The binder covers a patch of the acetyltransferase RimI from Commensalibacter communis where the exposed edge of a β-strand runs beside a cluster of aromatic side chains.

The target sequence is: MPVIHNTKFTIRPLEADNSGLLIDLFVKSIHETANKDYSPEQIKAWSQINPEQWHNKFKELTTWVAITKENFIIGFISLQATHHIEMLYVHPTYQRIGVAAQLLKKLEDQEMIHHIKMLSTDASITAKPFFEKHQFTVVTHQHVYCRGQLLTNFQMKKYF

The starting design, a 63-residue minibinder, is: MDFEGMIRVRDPEDGTNIYYIDLDDISVKPDGSLELREDIVVPEPVKEAFFEAFRERYPERLQ

Modelled complex:
């Protein structure tokens, strides 16, 4: 598996009409990073996409992308309403170079402007350690039924 | 974690249980009532909450 140490990237907003650019990254990230915590059938249930519904969902989200100088998107974070992190995904080849952390920081800087003082998310088993490292705490251990699969996730919150 | 093309329902009797049900797994019977595909097993309060959400958000599918 390639490790990319010195990739420079910037964080910028993504218009909802361009959310289709995120589908391959979303699917690839789940399939390549969640397999230690979820079965193949659970991953299949989680990663199914209807492109029209994907587009419609992103009309209600505020999205930031991490993008290289070659215009390759290597991660994204999406905020629902003012305080709920709906999505956070990083390209599997670009793990451990601070992409997720910088996406979260960008979003947290927006929350300070809005004076909400709280962020929430429903974190997978795979994502939970990242959120704990960034001072989110588990509020509810959740059992999610989806497409014949039972998946565990965690309602997590961070107060400022 | 996100599940596209589905209706999310929190179990009204146990808030730790969340169900996502595909819109395609719901059928509208000739008398206008709703039914789930028979191999979908959920608690009755969850099924009723799901039907209520379906009627509210997708009234065009009731035709």
């Amino acid at each position: 598996m390639p490790v990319i140490h010195n990739t420079k990237f910037t964080i910028r907003p993504l218009e909802a009409d361009n959310s289709g650019l995120l589908i391959d990254l979303f699917v690839k990230s789940i399939h390549e990073t969640a397999n230690k915590d979820y079965s193949p059938e659970q991953i299949k249930a989680w990663s199914q996409i209807n492109p029209e519904q994907w587009h419609n969902k992103f009309k209600e989200l505020t999205t930031w992308v991490a993008i290289t100088k070659e215009n390759f998107i290597i991660g994204f974070i999406s905020l629902q309403a003012t305080h709920h992190i709906e999505m956070l995904y990083v390209h599997p080849t670009y793990q451990r170079i601070g992409v997720a952390a910088q996406l979260l920081k960008k979003l947290e800087d927006q929350e300070m402007i809005h004076h909400i003082k709280m962020l929430s998310t429903d974190a997978s088993i795979t994502a939970k350690p990242f959120f704990e490292k960034h001072q989110f705490t588990v509020v509810t251990h959740q059992h999610v039924y989806c497409r014949g699969q039972l998946l565990t996730n965690f309602q997590m919150k961070k107060y400022f | 974690m996100d599940f596209e093309g589905m209706i999310r329902v929190r179990d009204p009797e146990d808030g730790t249980n969340i169900y996502y049900i595909d819109l395609d797994d719901i059928s509208v019977k000739p008398d206008g009532s709703l039914e789930l595909r028979e191999d979908i097993v959920v608690p009755e309060p969850v099924k009723e909450a799901f039907f209520e959400a379906f009627r509210e958000r997708y009234p065009e599918r009731l035709q």

The binder's second strand pairs with the target's backbone at His143 and Tyr145, while its N-terminal loop reaches toward the target's Tyr38, Trp46 and Trp54. All structures and binding outcomes here are computed by a model, not measured. Each variant applies its swaps to the reference, meaning the best design so far, and is compared with it.

## Variant 1: E4R + M6R

Binder Glu4 rests against target Trp54, and Met6, in the binder's first strand, lies against target Cys146 and Arg147. With arginine at both positions, predicted binding is about the same, so the reference stays.

The binder shifts, and its Asp2 loses a salt bridge to target Lys57. Arg4 finds no lasting partner, and Arg6 only grazes target Val144, Tyr145 and Cys146. The contacts do not explain why these losses cost so little.

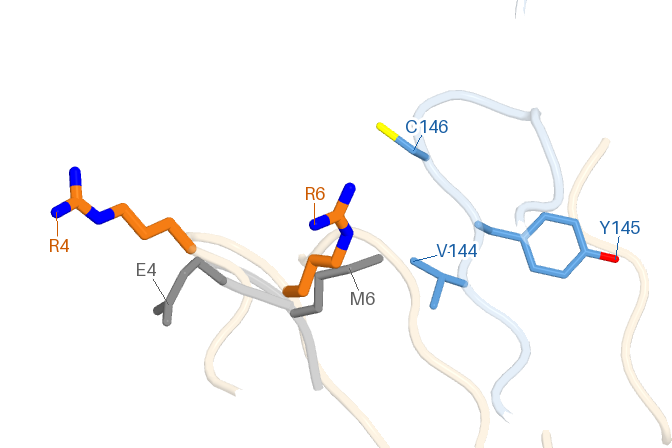
E4R + M6R near target Val144, Tyr145 and Cys146, with the old binder overlaid on the new pose, old side chains in gray, new ones in orange and target residues in blue. These views use one predicted model apiece and draw its polar contacts as dashes; the text goes by what most predictions agree on, which may be fewer bonds.

## Variant 2: M6Q + V46M

Glutamine replaces binder Met6 beside target Cys146 and Arg147, and methionine replaces Val46, a binder helix residue with no regular target contact. The pair is predicted to impair binding and is dropped.

The model cannot place this binder with confidence. Losing a nonpolar contact at position 6 may contribute, but the swaps cannot be judged separately.

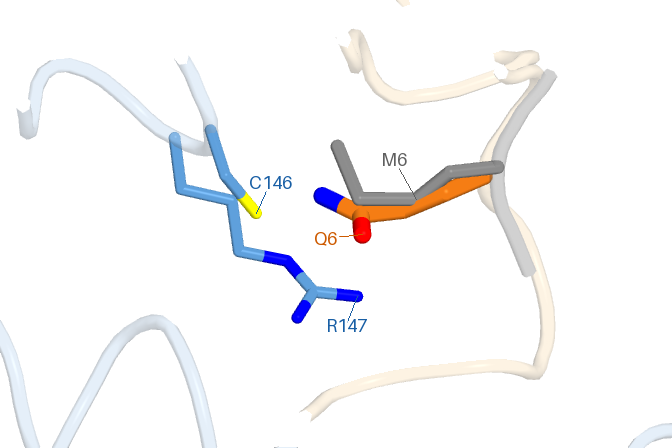
M6Q overlaid on the reference pose, with target Cys146 and Arg147.

## Variant 3: M6E + I18V

Binder Met6 now becomes glutamate, while Ile18, which touches target Gln142 and pairs with the backbone of His143 and Tyr145, shrinks to valine. This is a poorer predicted binder, and neither swap is kept.

No reliable bound arrangement emerges. The added charge, the smaller nonpolar surface or both could be responsible.

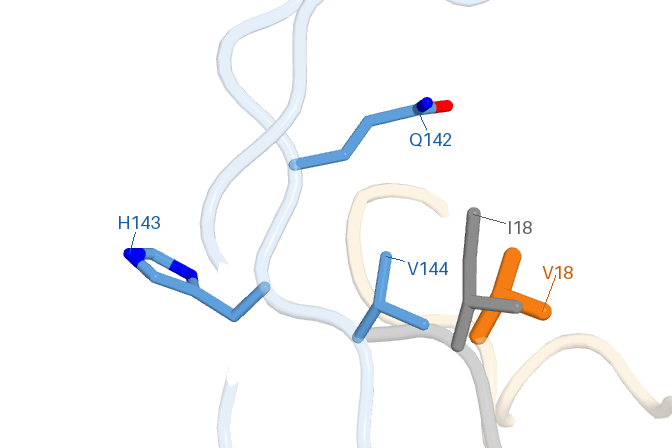
I18V overlaid on the reference pose, with target Gln142, His143 and Val144.

## Variant 4: Y19W

Tyr19, on the binder's second strand, leans against target Tyr145. Swapping it for tryptophan is predicted to improve binding greatly, and this variant becomes the reference.

Trp19 has the same partner. Its larger ring system probably covers the target tyrosine more fully, getting more from an existing contact.

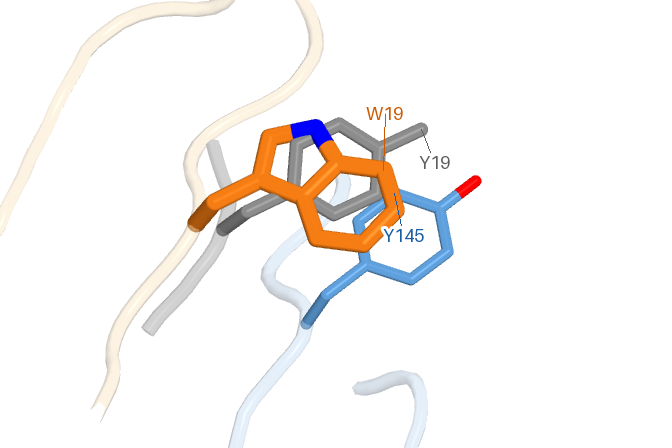
Y19W beside target Tyr145.

## Variant 5: E4N + R57K

In the reference, binder Glu4 touches target Trp54 and Met87, and Arg57 in the binder's helix forms a salt bridge with target Glu60. With asparagine and lysine in their places, the design is more likely to bind, by the model. Both swaps carry forward.

Each new residue keeps its predecessor's contacts. A neutral amide may suit the nonpolar surroundings of position 4 better than a carboxylate, though neither swap is tested alone.

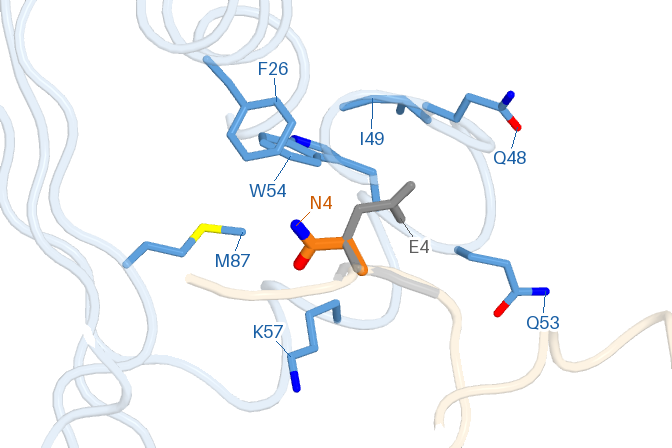
E4N among target residues including Ile49, Trp54 and Met87.

## Variant 6: G5K

Gly5, in the binder's N-terminal loop, only brushes target Gln53. Lysine here makes a poorer predicted binder, and the reference holds.

The binder adopts a different pose, in which Lys5 has no consistent partner. Glycine allows backbone angles that other residues resist, and the loop may need that freedom.

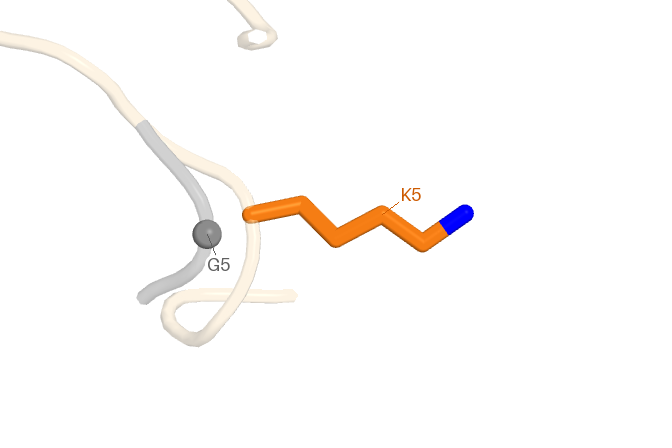
G5K, with the old binder overlaid on the new pose.

## Variant 7: D2S

Binder Asp2 sits against target Glu86 and Met87 and hydrogen-bonds to Tyr89. The swap to serine is predicted to improve binding and joins the reference.

Ser2 gives up the Tyr89 bond but hydrogen-bonds to target Glu86 and, through its backbone, to Trp46. Binder Asn4 gains hydrogen bonds to target Asn50 and Arg147, although binder Met1 leaves target Leu151. The likely benefit is that a small hydroxyl can bond with the glutamate that aspartate would repel.

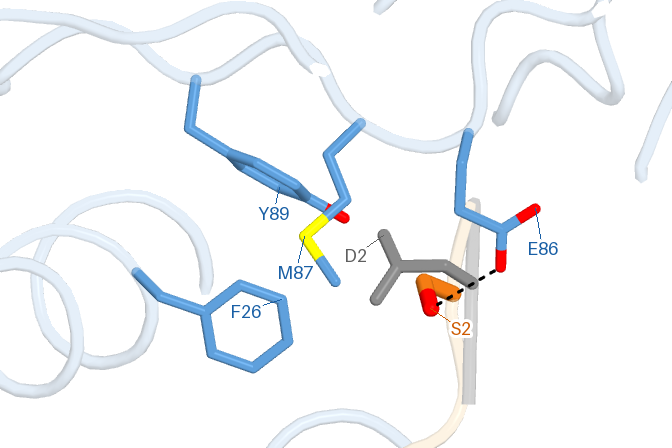
D2S with target Phe26, Glu86, Met87 and Tyr89.

## Variant 8: G5N + Y20S

Binder Gly5, near target Gln53, becomes asparagine. Serine replaces binder Tyr20, which covers target Val144 and Cys146 and pairs with the backbone of Tyr145. By the model, this variant is far less likely to bind, and it is set aside.

Ser20 still pairs with the target strand and touches Val144, but loses Cys146, while Asn5 has no stable contact. The binder shifts, and its loop loses interactions with target Trp46, Ile49 and Met87. Removing either the ring or the flexible glycine could account for this.

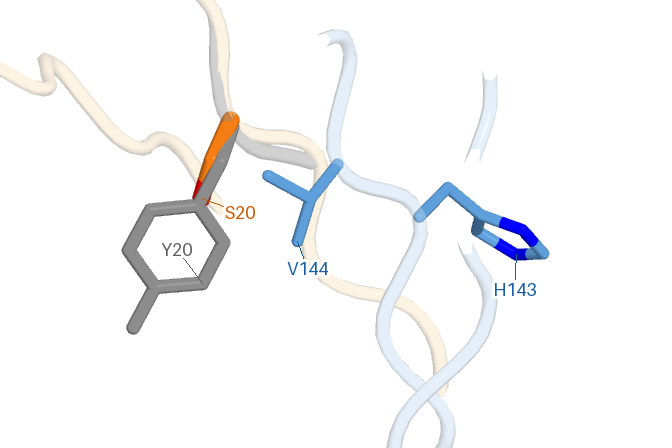
Y20S near target His143 and Val144, with the old binder overlaid on the new pose.

## Variant 9: I18Y

Binder Ile18 lies in the middle of the paired strand, its side chain against target Gln142 and Val144. Tyrosine is predicted to impair binding severely, so isoleucine stays.

The model finds no dependable placement for the variant. A long, rigid ring may not fit where the backbones must come close enough to pair.

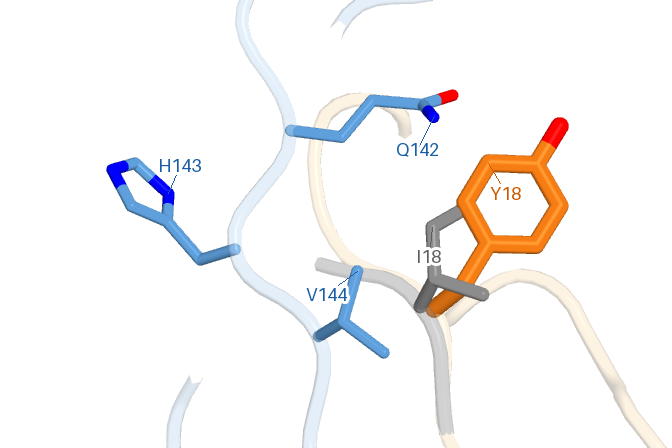
I18Y overlaid on the reference pose, with target Gln142, His143 and Val144.

## Variant 10: R8M

Arg8, on the binder's first strand, forms a salt bridge with target Asp122. Methionine yields a much poorer predicted binder and is not kept.

Met8 has no lasting hold on the target. The pose shifts, adding contacts along the target strand but separating binder Met1 from target Tyr38 and Ser124. Since Met1 also bonds to the backbone of Asp122 in the reference, the salt bridge may help seat the N-terminus.

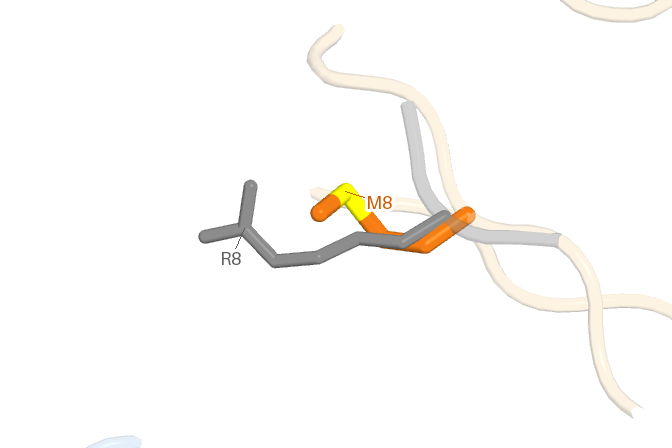
R8M, with the old binder overlaid on the new pose.

## Variant 11: T16S

Just before the binder's second strand, Thr16 touches target Thr140 and makes a backbone hydrogen bond with His143. Serine leaves predicted binding essentially unchanged, and the reference keeps threonine.

The Thr140 contact disappears while the backbone bond survives, suggesting that threonine's methyl group adds little.

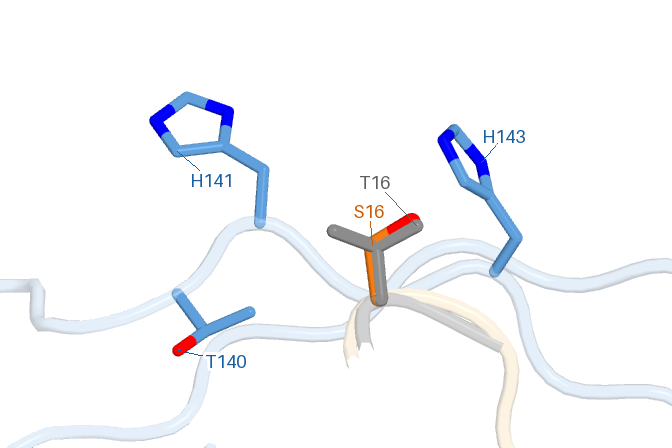
T16S with target Thr140, His141 and His143.

## Variant 12: N4V

Binder Asn4 nestles against target Ile49 and Trp54, bonding to the backbone of Asn50 and, through its own backbone, to Arg147. With valine, the design is about as likely to bind, by the model. Asparagine stays.

Val4 loses the Asn50 bond, keeps the other contacts and also touches target Gln53 and Lys57. Extra packing plausibly offsets the missing hydrogen bond.

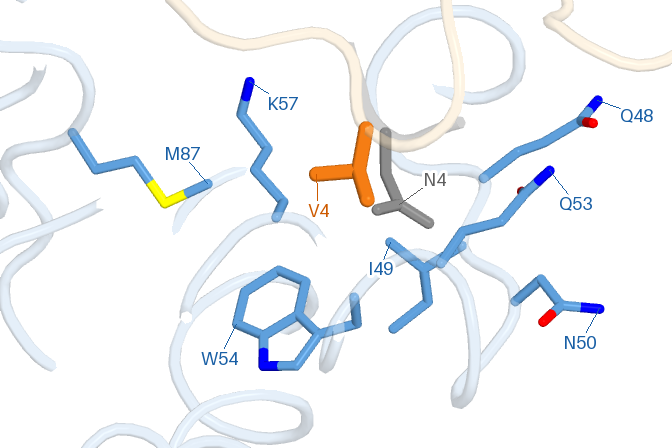
N4V among target residues including Ile49, Asn50, Gln53, Trp54 and Lys57.

## Variant 13: M1K + G5T

Binder Met1 fits among target Tyr38, Trp46, Ser124 and Asn153, with a backbone bond to Asp122. It becomes lysine, while binder Gly5, near target Gln53, becomes threonine. Together they are predicted to impair binding sharply, and both are discarded.

The binder docks differently, with Lys1 just skimming target Arg147 and Thr5 left without a steady partner. Burying a charge in methionine's site is probably costly, but threonine may also distort the loop.

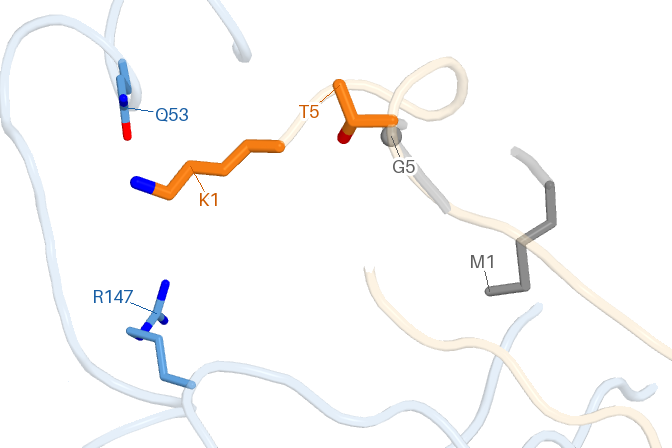
M1K + G5T with target Gln53 and Arg147, the old binder overlaid on the new pose.

## Variant 14: N17K

Asn17 begins the binder's second strand and touches target Tyr145. The lysine variant is neither a better nor a poorer predicted binder, so the reference stands.

Lys17 lies against the same ring, a contact that apparently does not require an amide.

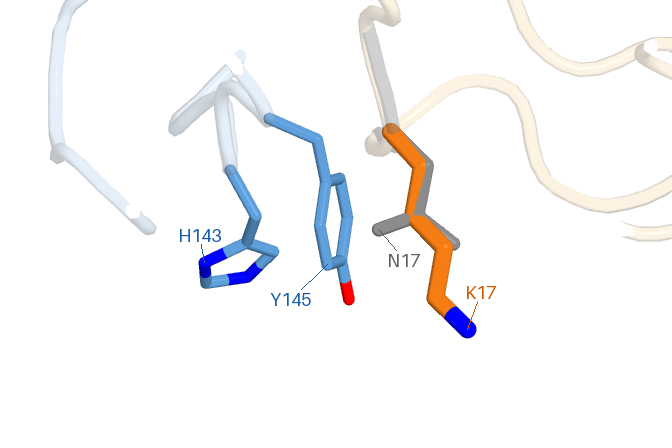
N17K with target His143 and Tyr145.

## Variant 15: F3L

Binder Phe3 spans the gap between Trp46 on a target helix and Val144 and Cys146 on the target strand. Leucine makes the design much less likely to bind, by the model, and is not adopted.

Leu3 still reaches Trp46 and Cys146 but misses Val144. Its binder neighbors Ser2 and Asn4 lose hydrogen bonds to target Trp46 and Asn50, respectively. The broad aromatic ring seems to fill this space and brace the loop in a way leucine cannot.

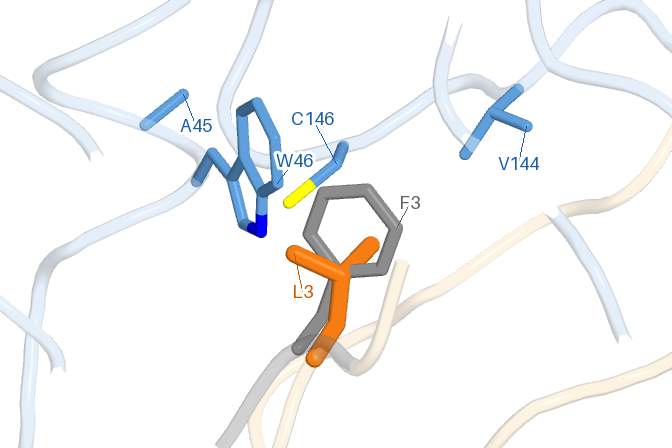
F3L with target Ala45, Trp46, Val144 and Cys146.

## Variant 16: M6Q + K47S

Binder Met6, still against target Cys146 and Arg147, becomes glutamine. Serine replaces Lys47, a binder helix residue with no persistent target contact. The result is a far poorer predicted binder, leaving the reference in place.

Gln6 trades methionine's contacts for a hydrogen bond to the backbone of target Tyr145, and Ser47 stays out of the interface. Lost packing may matter, but arginine at position 6 is tolerated alongside E4R, and serine could also weaken the helix.

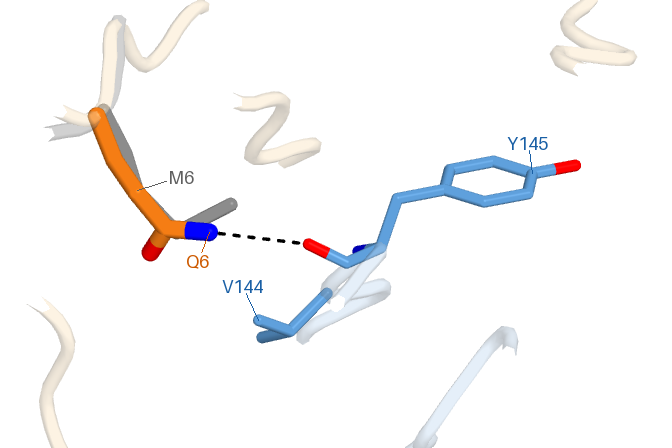
M6Q near target Val144 and Tyr145, with the old binder overlaid on the new pose.

## Variant 17: S2T + F3I

Binder Ser2 hydrogen-bonds to target Trp46 and Glu86, and binder Phe3 touches target Trp46, Val144 and Cys146. Changing them to threonine and isoleucine is predicted to impair binding greatly, so neither swap is retained.

Neither new residue holds on to the target. Binder Met6 also loses target Cys146, and binder Asp22 loses its salt bridge to target Arg147. Adjacent side chains that branch near the backbone may not suit the loop's shape, although losing the aromatic ring could be enough.

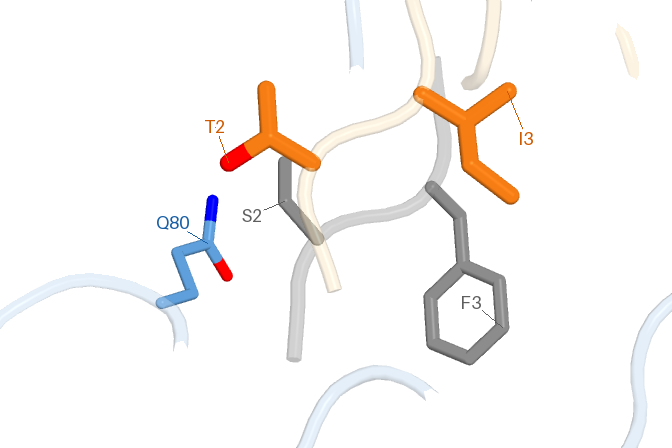
S2T + F3I with target Gln80, the old binder overlaid on the new pose.

## The final design

The best design is variant 7, which carries D2S + E4N + Y19W + R57K and is a far better predicted binder than the start.

Its sequence is: MSFNGMIRVRDPEDGTNIWYIDLDDISVKPDGSLELREDIVVPEPVKEAFFEAFREKYPERLQ

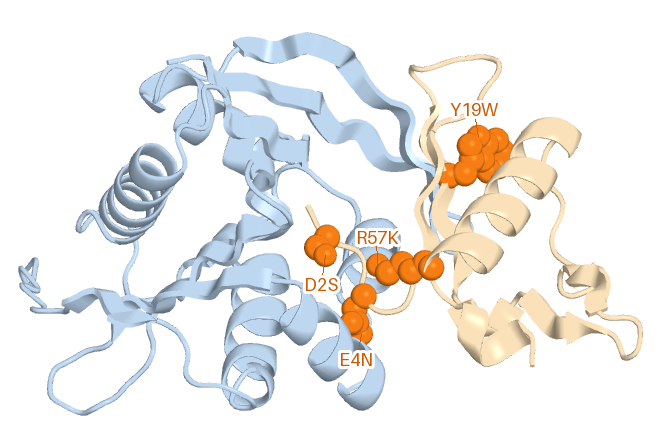
The final complex, with the target in pale blue, the binder in pale orange and the side chains that differ from the start as orange spheres.

## What RimI wants from a binder

The predictions favor a strand that pairs with the target's backbone at His143 and Tyr145. Along it, they prefer isoleucine to a bulky tyrosine at binder position 18, and tryptophan at 19 to cover target Tyr145. The binder's Tyr20 and Met6 are sensible to keep against target Cys146, although the evidence for both comes only from paired swaps. Positions 16 and 17 tolerate serine and lysine, respectively.

In the binder's N-terminal loop, the favored pattern is methionine at 1, a small neutral hydrogen-bond donor at 2, an aromatic ring at 3, either asparagine or valine at 4, and glycine at 5. Arginine at 8 appears to support this arrangement through its salt bridge with target Asp122.

The predictions argue against placing an acid beside target Glu86, shrinking binder Phe3, removing the charge at position 8 or replacing Gly5. They favor keeping loop and strand seated together, since extra contacts along the strand do not make up for a loosened loop in these variants.